# Minibinder mutations against a phage GroES-family protein

A methionine, with its long, flexible, sulfur-containing side chain, sat on a strand at the heart of the target site, just ahead of a loop. The target was a GroES chaperonin family protein from an uncultured Caudovirales phage, possibly a single domain of it, and the binder was a 91-residue helical miniprotein. Every structure and binding effect described here was predicted by computation, and none was measured.

Target sequence: MLINKNTVASGDIACFKLVNGDEIVAKVVELLGDGFLVNRPCTVIPSQQGLGLMQSLISADINTNITLSKSHVIMYAPVITDIENHYIRTTTGIQPAKSGIIT

Starting binder: SLLRLAIRILLREIRRRARRASRRERRALRLAFRWLVRRYRRELAGSGEDFSEDDFGDDDFGDDDPGFVRKIRNNARNNVRLYLQQLRNAQ

Folding the sequences together gives this model.
């Protein structure tokens, strides 16, 4: 339909359900015609808190942008704020201001 | 392959970190370890070594690390550290 009804935009932290069954969370750097340019993709794995993130490409330079082909993505959407904060902490080590720090 | 090597190093770092982990941290590391072994079973089935979901408690992965492997190990170690930090941030 309209491009504005697309669920992700450049700069978003988004989740991607892949054809191999994995779910990843990544920063969208740029929308491509047949895919996505993303940074620091993380695979969703189990954790005691329910959901954990592990970087998907540990052999690559962590700042290298990676292309995800739409042919390998079943569905995608922006993540909610709690997942976005988890992702930012995981990939950068920076504590977001809204992490509940009391001042 | 490079993927197999990267996964082996990550599993090693999980086990290394588990030796000094709290009970809560060890449970999380066990979940991650078992999932990774199951998910990458095909890649890990290379010649010479087999990995089991139950190998979490043993530490028999002591390889020397050349320079490019050191970068992979450092990324893996950081990945494990940040995975565990998620437990702290959930409180």
């Amino acid at each position: 339909m309209l491009i504005n009804k697309n669920t992700v935009a450049s700069g978003d932290i988004a989740c991607f359900k892949l054809v191999n069954g994995d779910e990843i969370v990544a920063k969208v750097v740029e929308l491509l015609g047949d895919g996505f340019l993303v940074n620091r993709p993380c695979t969703v794995i189990p954790s005691q808190q329910g959901l954990g993130l592990m970087q998907s490409l540990i052999s690559a330079d962590i700042n290298t942008n990676i292309t995800l082909s739409k042919s390998h993505v079943i569905m995608y959407a922006p993540v909610i704020t709690d997942i976005e904060n988890h992702y930012i902490r995981t990939t950068t080590g920076i504590q977001p201001a809204k992490s509940g720090i009391i001042t | 392959s490079l993927l197999r090597l990267a996964i082996r190093i990550l599993l090693r770092e999980i086990r290394r970190r588990a030796r000094r982990a709290s009970r809560r941290e060890r449970r999380a590391l066990r979940l991650a370890f078992r999932w990774l072994v199951r998910r990458y079973r095909r890649e890990l089935a290379g010649s010479g070594e087999d990995f089991s979901e139950d190998d979490f408690g043993d530490d028999d992965f002591g390889d020397d690390d050349p320079g490019f492997v050191r970068k992979i190990r450092n990324n893996a170690r950081n990945n494990v550290r940040l995975y565990l930090q998620q437990l702290r941030n959930a409180q």

In the starting model, binder helix 3 lay against target Met54 and Gln55, while helix 2 reached target Asp22, Thr43 and Ile45 to Gln48. Each mutant was built on the template, meaning the best design so far, and compared with it.

## Asn75 to Ile, Asn79 to Ile and Leu82 to Asn

All three mutations fell in binder helix 3. Asn79 had rested on target Met54 and Gln55 and hydrogen-bonded to the Gln55 backbone. Asn75 had only grazed target Ala60 and Ile62, and Leu82 target Thr90. The interface after these mutations was plausibly less stable, and they were discarded. The mutant could not be placed reliably. Isoleucine's side chain cannot hydrogen-bond, which may have mattered at position 79, but no mutation was isolated.

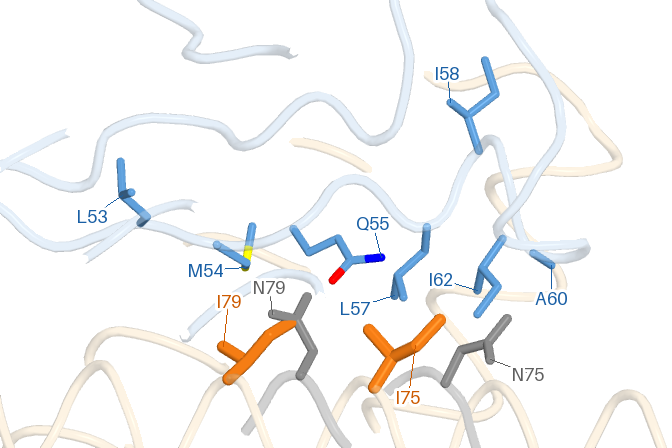
Binder Asn79 to Ile and Asn75 to Ile near target Met54, Gln55, Ala60 and Ile62, with old side chains gray, new ones orange and target residues blue. Throughout, dashed lines are the polar contacts of just the one model drawn; only those that persist from model to model count as bonds in the text.

## Glu25 to Ser

Binder Glu25, in helix 2, had no lasting contact with the target. Serine here was predicted to weaken binding and was not kept. No dependable binding mode emerged, and the contacts offered no explanation.

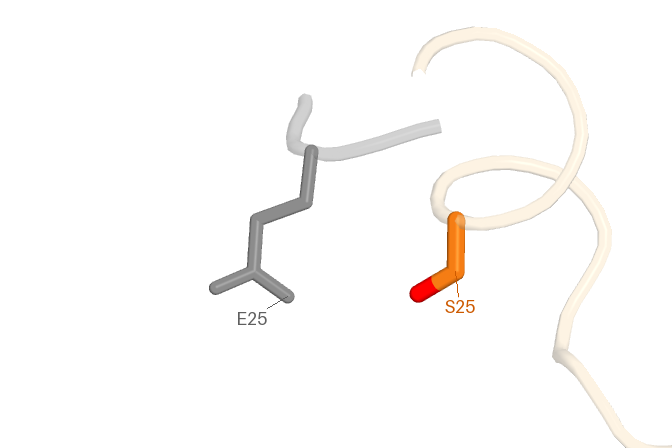
Binder Glu25 to Ser, overlaid on the template's pose, with no target residue near enough to draw.

## Arg39 to His

Binder Arg39, in helix 2, had formed a salt bridge with target Asp22. With histidine, the binder was predicted to grip the target worse, so arginine stayed. The mutant's placement was uncertain. Shorter and mostly uncharged, histidine probably could not sustain the ion pair.

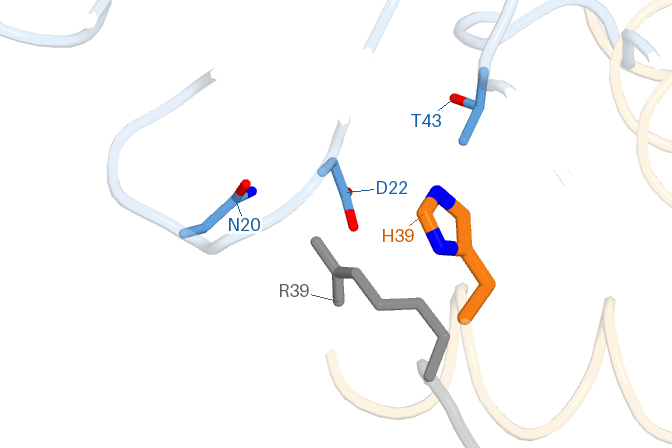
Binder Arg39 to His, overlaid on the template's pose, with target Asn20, Asp22 and Thr43.

## Leu10 to Val, Ile72 to Thr and Asn79 to Gln

Binder Leu10, in helix 1, had just brushed target Met54. In helix 3, Ile72 had no regular partner, and Asn79 held target Met54 and Gln55. Introducing these mutations was predicted to raise binding, and the mutant became the template.

Val10 settled against Met54, Thr72 hydrogen-bonded to target Ser59, and Gln79 kept asparagine's contacts while adding a hydrogen bond to Gln55. The binder also shifted: its Leu5 met target Gln49 and its Glu13 met target Ile45 and Met54, while its Leu31 left target Ser47 and its Trp35 left target Thr43 and Ile45. The new polar contacts and helix 1 packing may both have helped, but no single mutation could be credited.

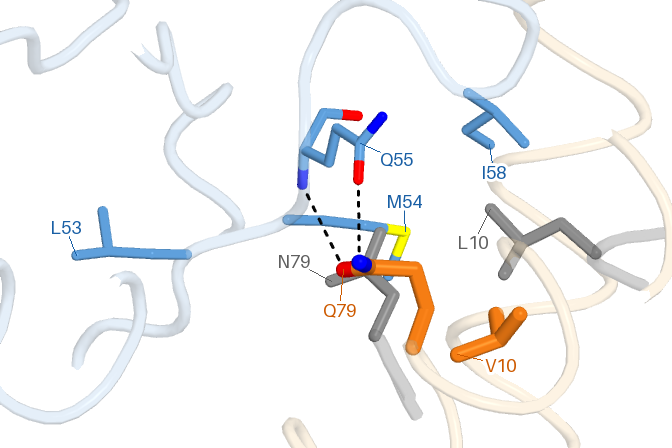
Binder Asn79 to Gln and Leu10 to Val, with target Leu53, Met54, Gln55 and Ile58.

## Arg16 to Ile

In the shifted pose, binder Arg16 in helix 1 formed a salt bridge with target Asp22. The modelled interface after Arg16 to Ile was plausibly much less stable, and the mutation was dropped. No reliable complex was obtained. A short hydrocarbon side chain presumably left the aspartate without an important partner.

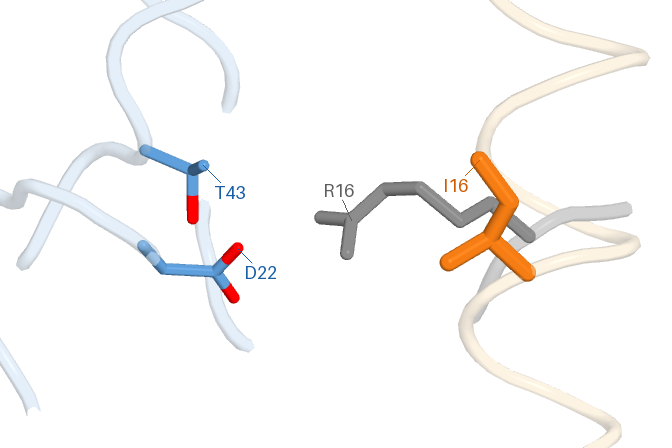
Binder Arg16 to Ile, with target Asp22 and Thr43.

## Leu82 to His

Binder Leu82, in helix 3, had made only glancing contact with target Thr90. Histidine was predicted to weaken binding, and leucine was retained. The mutant's position was unresolved. So light a contact explained little, though leucine may have supported the binder's own helix.

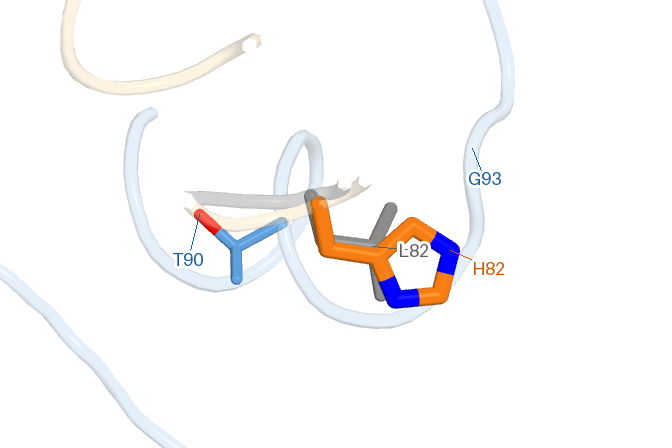
Binder Leu82 to His, with target Thr90 and Gly93.

## Arg17 to Phe

Binder Arg17, in helix 1, had hydrogen-bonded to the target backbone at Met54, Gln55 and Ser56, and leaned on Met54, Ser56 and Ile58. With phenylalanine, the binder was expected to grip the target far worse, and the template stood. The mutant found no convincing position, probably because a bulky ring without hydrogen-bonding groups could not satisfy that backbone.

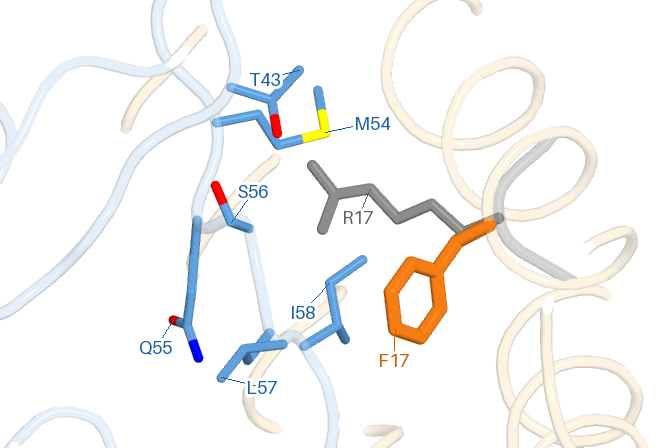
Binder Arg17 to Phe, overlaid on the template's pose, with target Thr43 and Met54 to Ile58.

## Arg20 to Ser

Binder Arg20, in helix 1, had lain against target Asn20 and formed a salt bridge with target Asp22. Introducing serine was predicted to leave binding about intact, and the template kept arginine. Ser20 made no lasting contact, but binder Lys71 gained a salt bridge with target Asp61, which may have offset the loss.

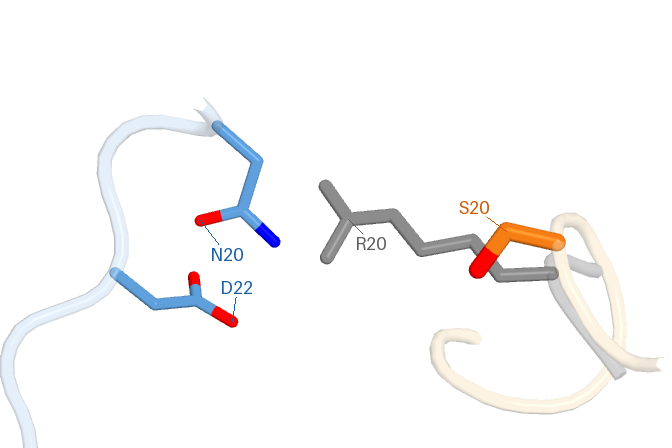
Binder Arg20 to Ser, with target Asn20 and Asp22.

## Glu25 to Ser in the shifted pose

Binder Glu25 now rested against target Ser59. The modelled interface after Glu25 to Ser was plausibly more stable, and this mutant became the template. Ser25 had no regular partner, binder Arg17 came off target Ile58, and binder Gln79 lost a hydrogen bond to target Gln55, so the contacts did not account for the gain. The same mutation had hurt the starting design, suggesting that its effect depended on the pose.

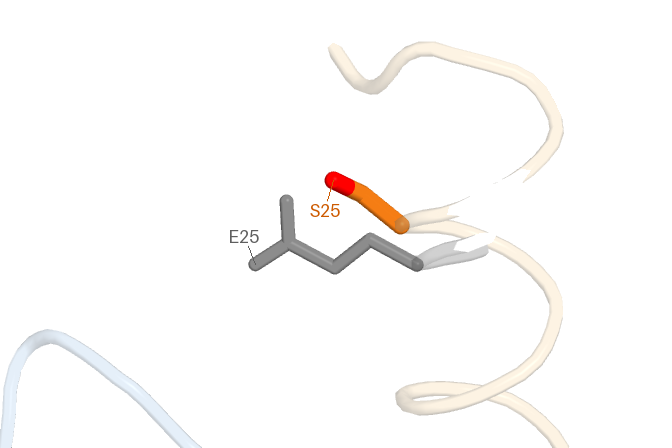
Binder Glu25 to Ser, with the old binder overlaid on the new pose and no target residue near enough to draw.

## Leu5 to Lys, Glu13 to Ser and Leu82 to Pro

In binder helix 1, Leu5 had touched target Gln49, and Glu13 target Ile45 and Met54. Leu82, in helix 3, had skimmed target Gln55 and Thr90. Together the mutations were predicted to weaken binding greatly and were discarded. No trustworthy pose resulted. Proline may have distorted helix 3 and serine may have been too short to cover Met54, but the effects were not separated.

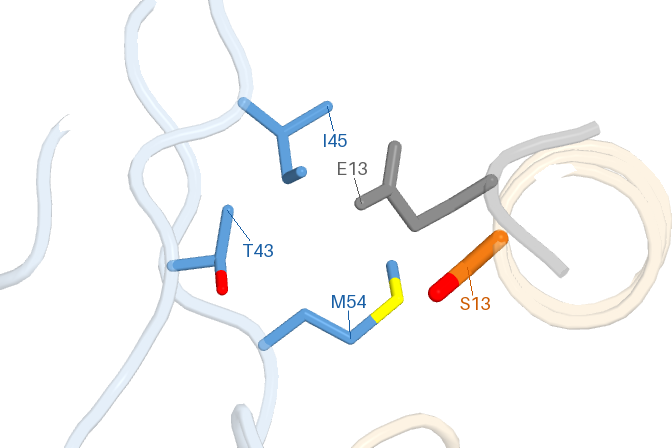
Binder Glu13 to Ser, overlaid on the template's pose, with target Thr43, Ile45 and Met54.

## Phe33 to Tyr

Binder Phe33, in helix 2, had no consistent target contact. With tyrosine, the binder was predicted to grip the target worse, so phenylalanine stayed. Tyr33 had none either. Binder Arg17, Thr72 and Tyr83 gained packing on target Ile58, Ser59 and Ile45, respectively, while binder Asn75 came off Ile58 and binder Arg20 lost its bond to the target Asn20 backbone. Any effect of the added hydroxyl was probably indirect.

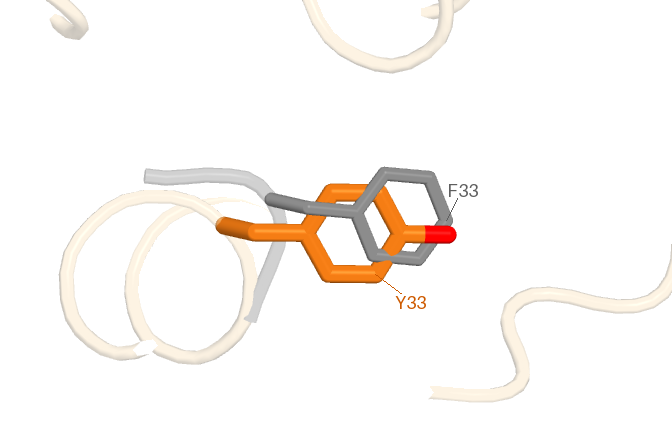
Binder Phe33 to Tyr, with no target residue near enough to draw.

## Arg20 to Asn

Binder Arg20 now lay against target Asn20, bonded to its backbone and paired with target Asp22. Introducing asparagine was predicted to lower binding sharply, and it was not kept. The new side chain lost these contacts, although binder Arg17 and Gln79 regained contacts around target Met54, Gln55 and Ile58. Serine had been tolerated on an earlier template, so charge loss alone was an incomplete explanation. The missing compensation from binder Lys71, or asparagine's poor fit in helices, may have contributed.

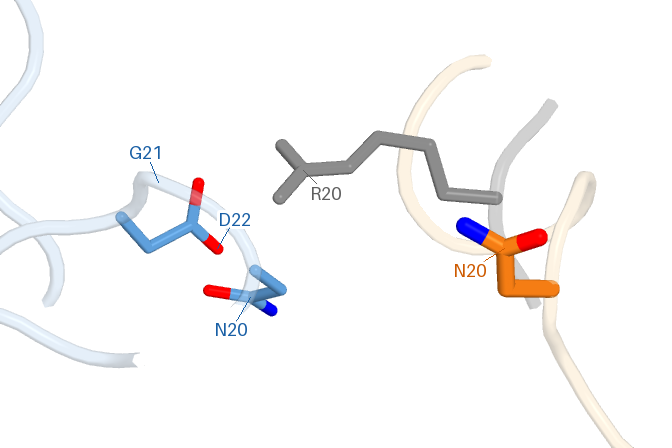
Binder Arg20 to Asn, with target Asn20, Gly21 and Asp22.

## Arg17 to Gln

Binder Arg17 had been bonding to the target backbone at Gln55 and Ser56 and resting on Ser56. The modelled interface after Arg17 to Gln was plausibly more stable, and this mutant became the template.

Gln17 kept those backbone bonds, added one at target Ile58 and nestled against that residue. Binder Ile9 reached target Ile45, and binder Ser25 and Leu29 reached target Ser59, while binder Glu13 left Ile45 and binder Arg20 lost its backbone bond. Unlike phenylalanine, an amide can both donate and accept hydrogen bonds, which probably suited the exposed backbone.

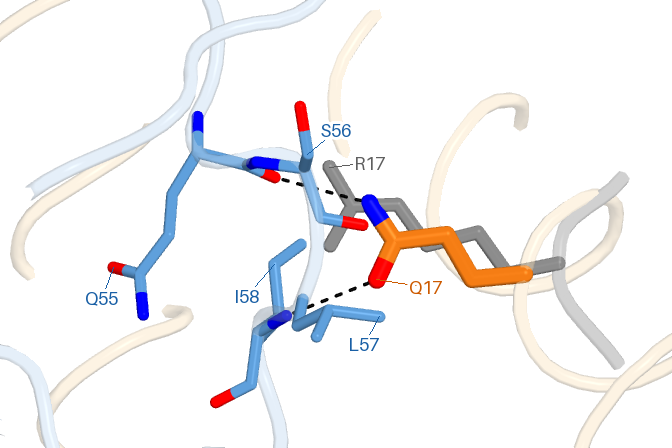
Binder Arg17 to Gln, with the old binder overlaid on the new pose, beside target Gln55 to Ile58.

## Asn75 to Val

Binder Asn75, in helix 3, now sat against target Ile58 and hydrogen-bonded to the backbone of Ile58 and Ala60. Valine was predicted to weaken binding greatly and was dropped. The mutant could not be positioned with confidence. Though similar in size, valine lacks the amide that apparently held this loop.

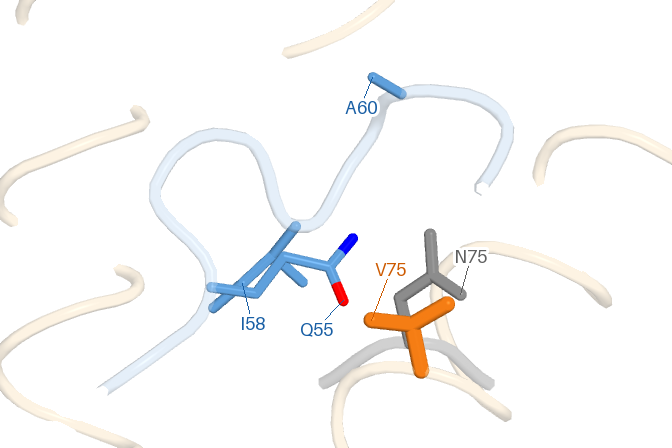
Binder Asn75 to Val, with target Gln55, Ile58 and Ala60.

## Phe68 to Gln

Binder Phe68, in helix 3, had leaned on target Ser59. With glutamine, the binder was predicted to grip the target better, and the mutant became the template. Gln68 hydrogen-bonded to the Ser59 backbone. Binder Asn75 gained contact with target Gln55, while binder Gln79 lost a hydrogen bond to it. An amide likely matched this polar stretch of loop better than a ring did.

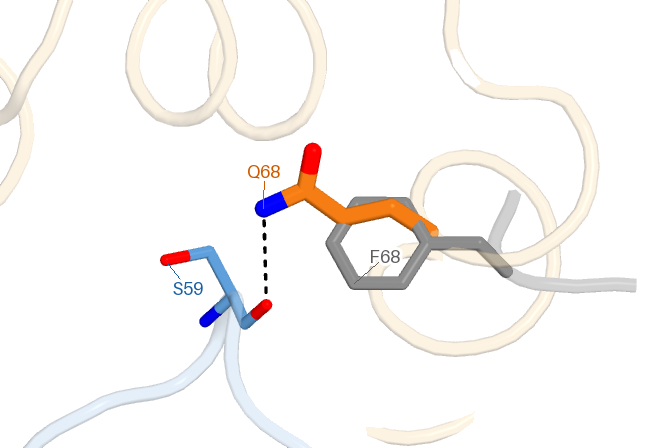
Binder Phe68 to Gln, with target Ser59.

## Pro66 to Ala

Binder Pro66, early in helix 3, had no persistent target contact. Introducing alanine was predicted to leave binding essentially intact, and proline was retained. Ala66 also stayed clear of the target, consistent with a position outside the interface.

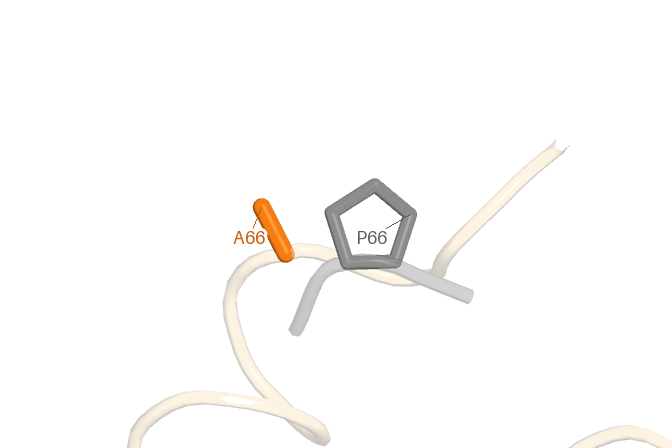
Binder Pro66 to Ala, with no target residue near enough to draw.

## Leu5 to Lys, Arg16 to His and Asn75 to Asp

Binder Leu5 had grazed target Gln49, and Arg16 had paired with target Asp22. Binder Asn75 had touched target Gln55 and Ile58 and bonded to the Ile58 and Ala60 backbone. The modelled interface after these mutations was plausibly far less stable, and they were discarded. The mutant's placement was unreliable. Histidine probably weakened the salt bridge, and aspartate lacks asparagine's side-chain donor, but neither was tested alone.

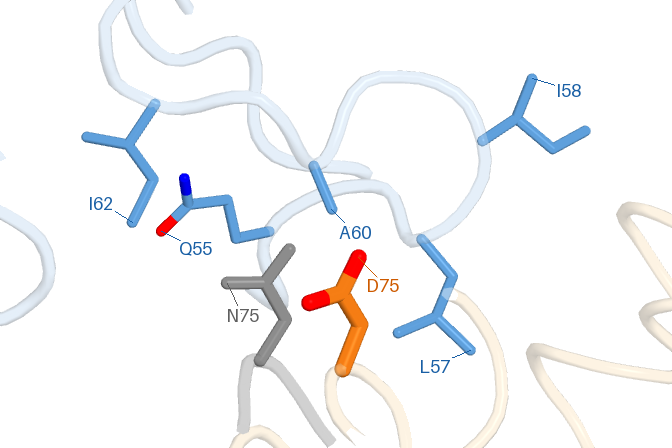
Binder Asn75 to Asp, with target Gln55, Leu57, Ile58, Ala60 and Ile62.

## Val10 to Ile

Binder Val10, in helix 1, had sat against target Met54. Isoleucine was predicted to weaken binding greatly, so valine stayed. Ile10 still touched Met54, leaving the loss unexplained by contacts. The extra carbon may have crowded a tight space.

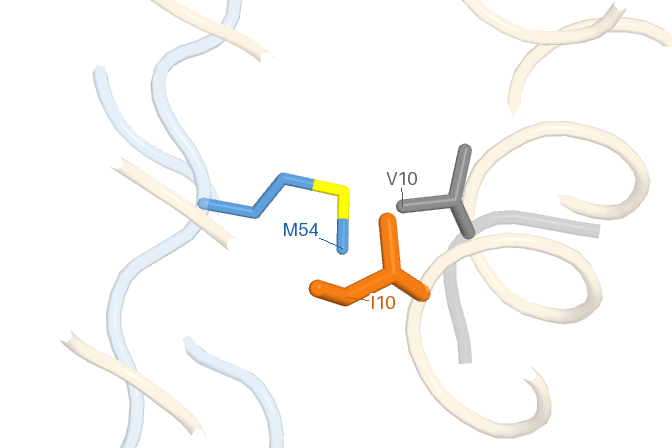
Binder Val10 to Ile, with target Met54.

## The best design

The best design carried Leu10 to Val, Arg17 to Gln, Glu25 to Ser, Phe68 to Gln, Ile72 to Thr and Asn79 to Gln. It was predicted to bind far better than the start, with a confidently modelled interface.

Final binder: SLLRLAIRIVLREIRRQARRASRRSRRALRLAFRWLVRRYRRELAGSGEDFSEDDFGDDDFGDDDPGQVRKTRNNARNQVRLYLQQLRNAQ

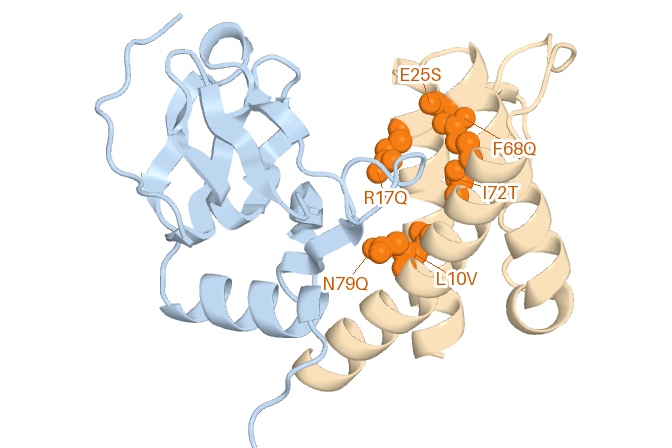
The whole final complex, with the target pale blue, the binder pale orange and side chains differing from the start as orange spheres.

## What the target wanted from a binder

Above all, the predictions favored amide side chains along the target backbone from Leu53 to Ala60. Binder Gln17, Gln68 and Asn75 had the clearest support, with Gln79 and Gln86 bonding to the same stretch. Target Met54 was covered by binder Val10, Glu13, Gln79 and Tyr83, and target Ile58 and Ser59 were flanked by binder Leu29 and Thr72.

The predictions also favored long, positive side chains facing the target's aspartates: binder Arg16 and, less consistently, Arg20 at Asp22, with Lys71 at Asp61 in the final model.

They disfavored hydrophobic replacements at binder positions 16, 17 and 75, isoleucine in place of Val10, and changes to Leu82 or Phe33 despite their slight or absent contacts. Ser25 was favored only after the pose had shifted, so a mutation's predicted value depended on the template that carried it.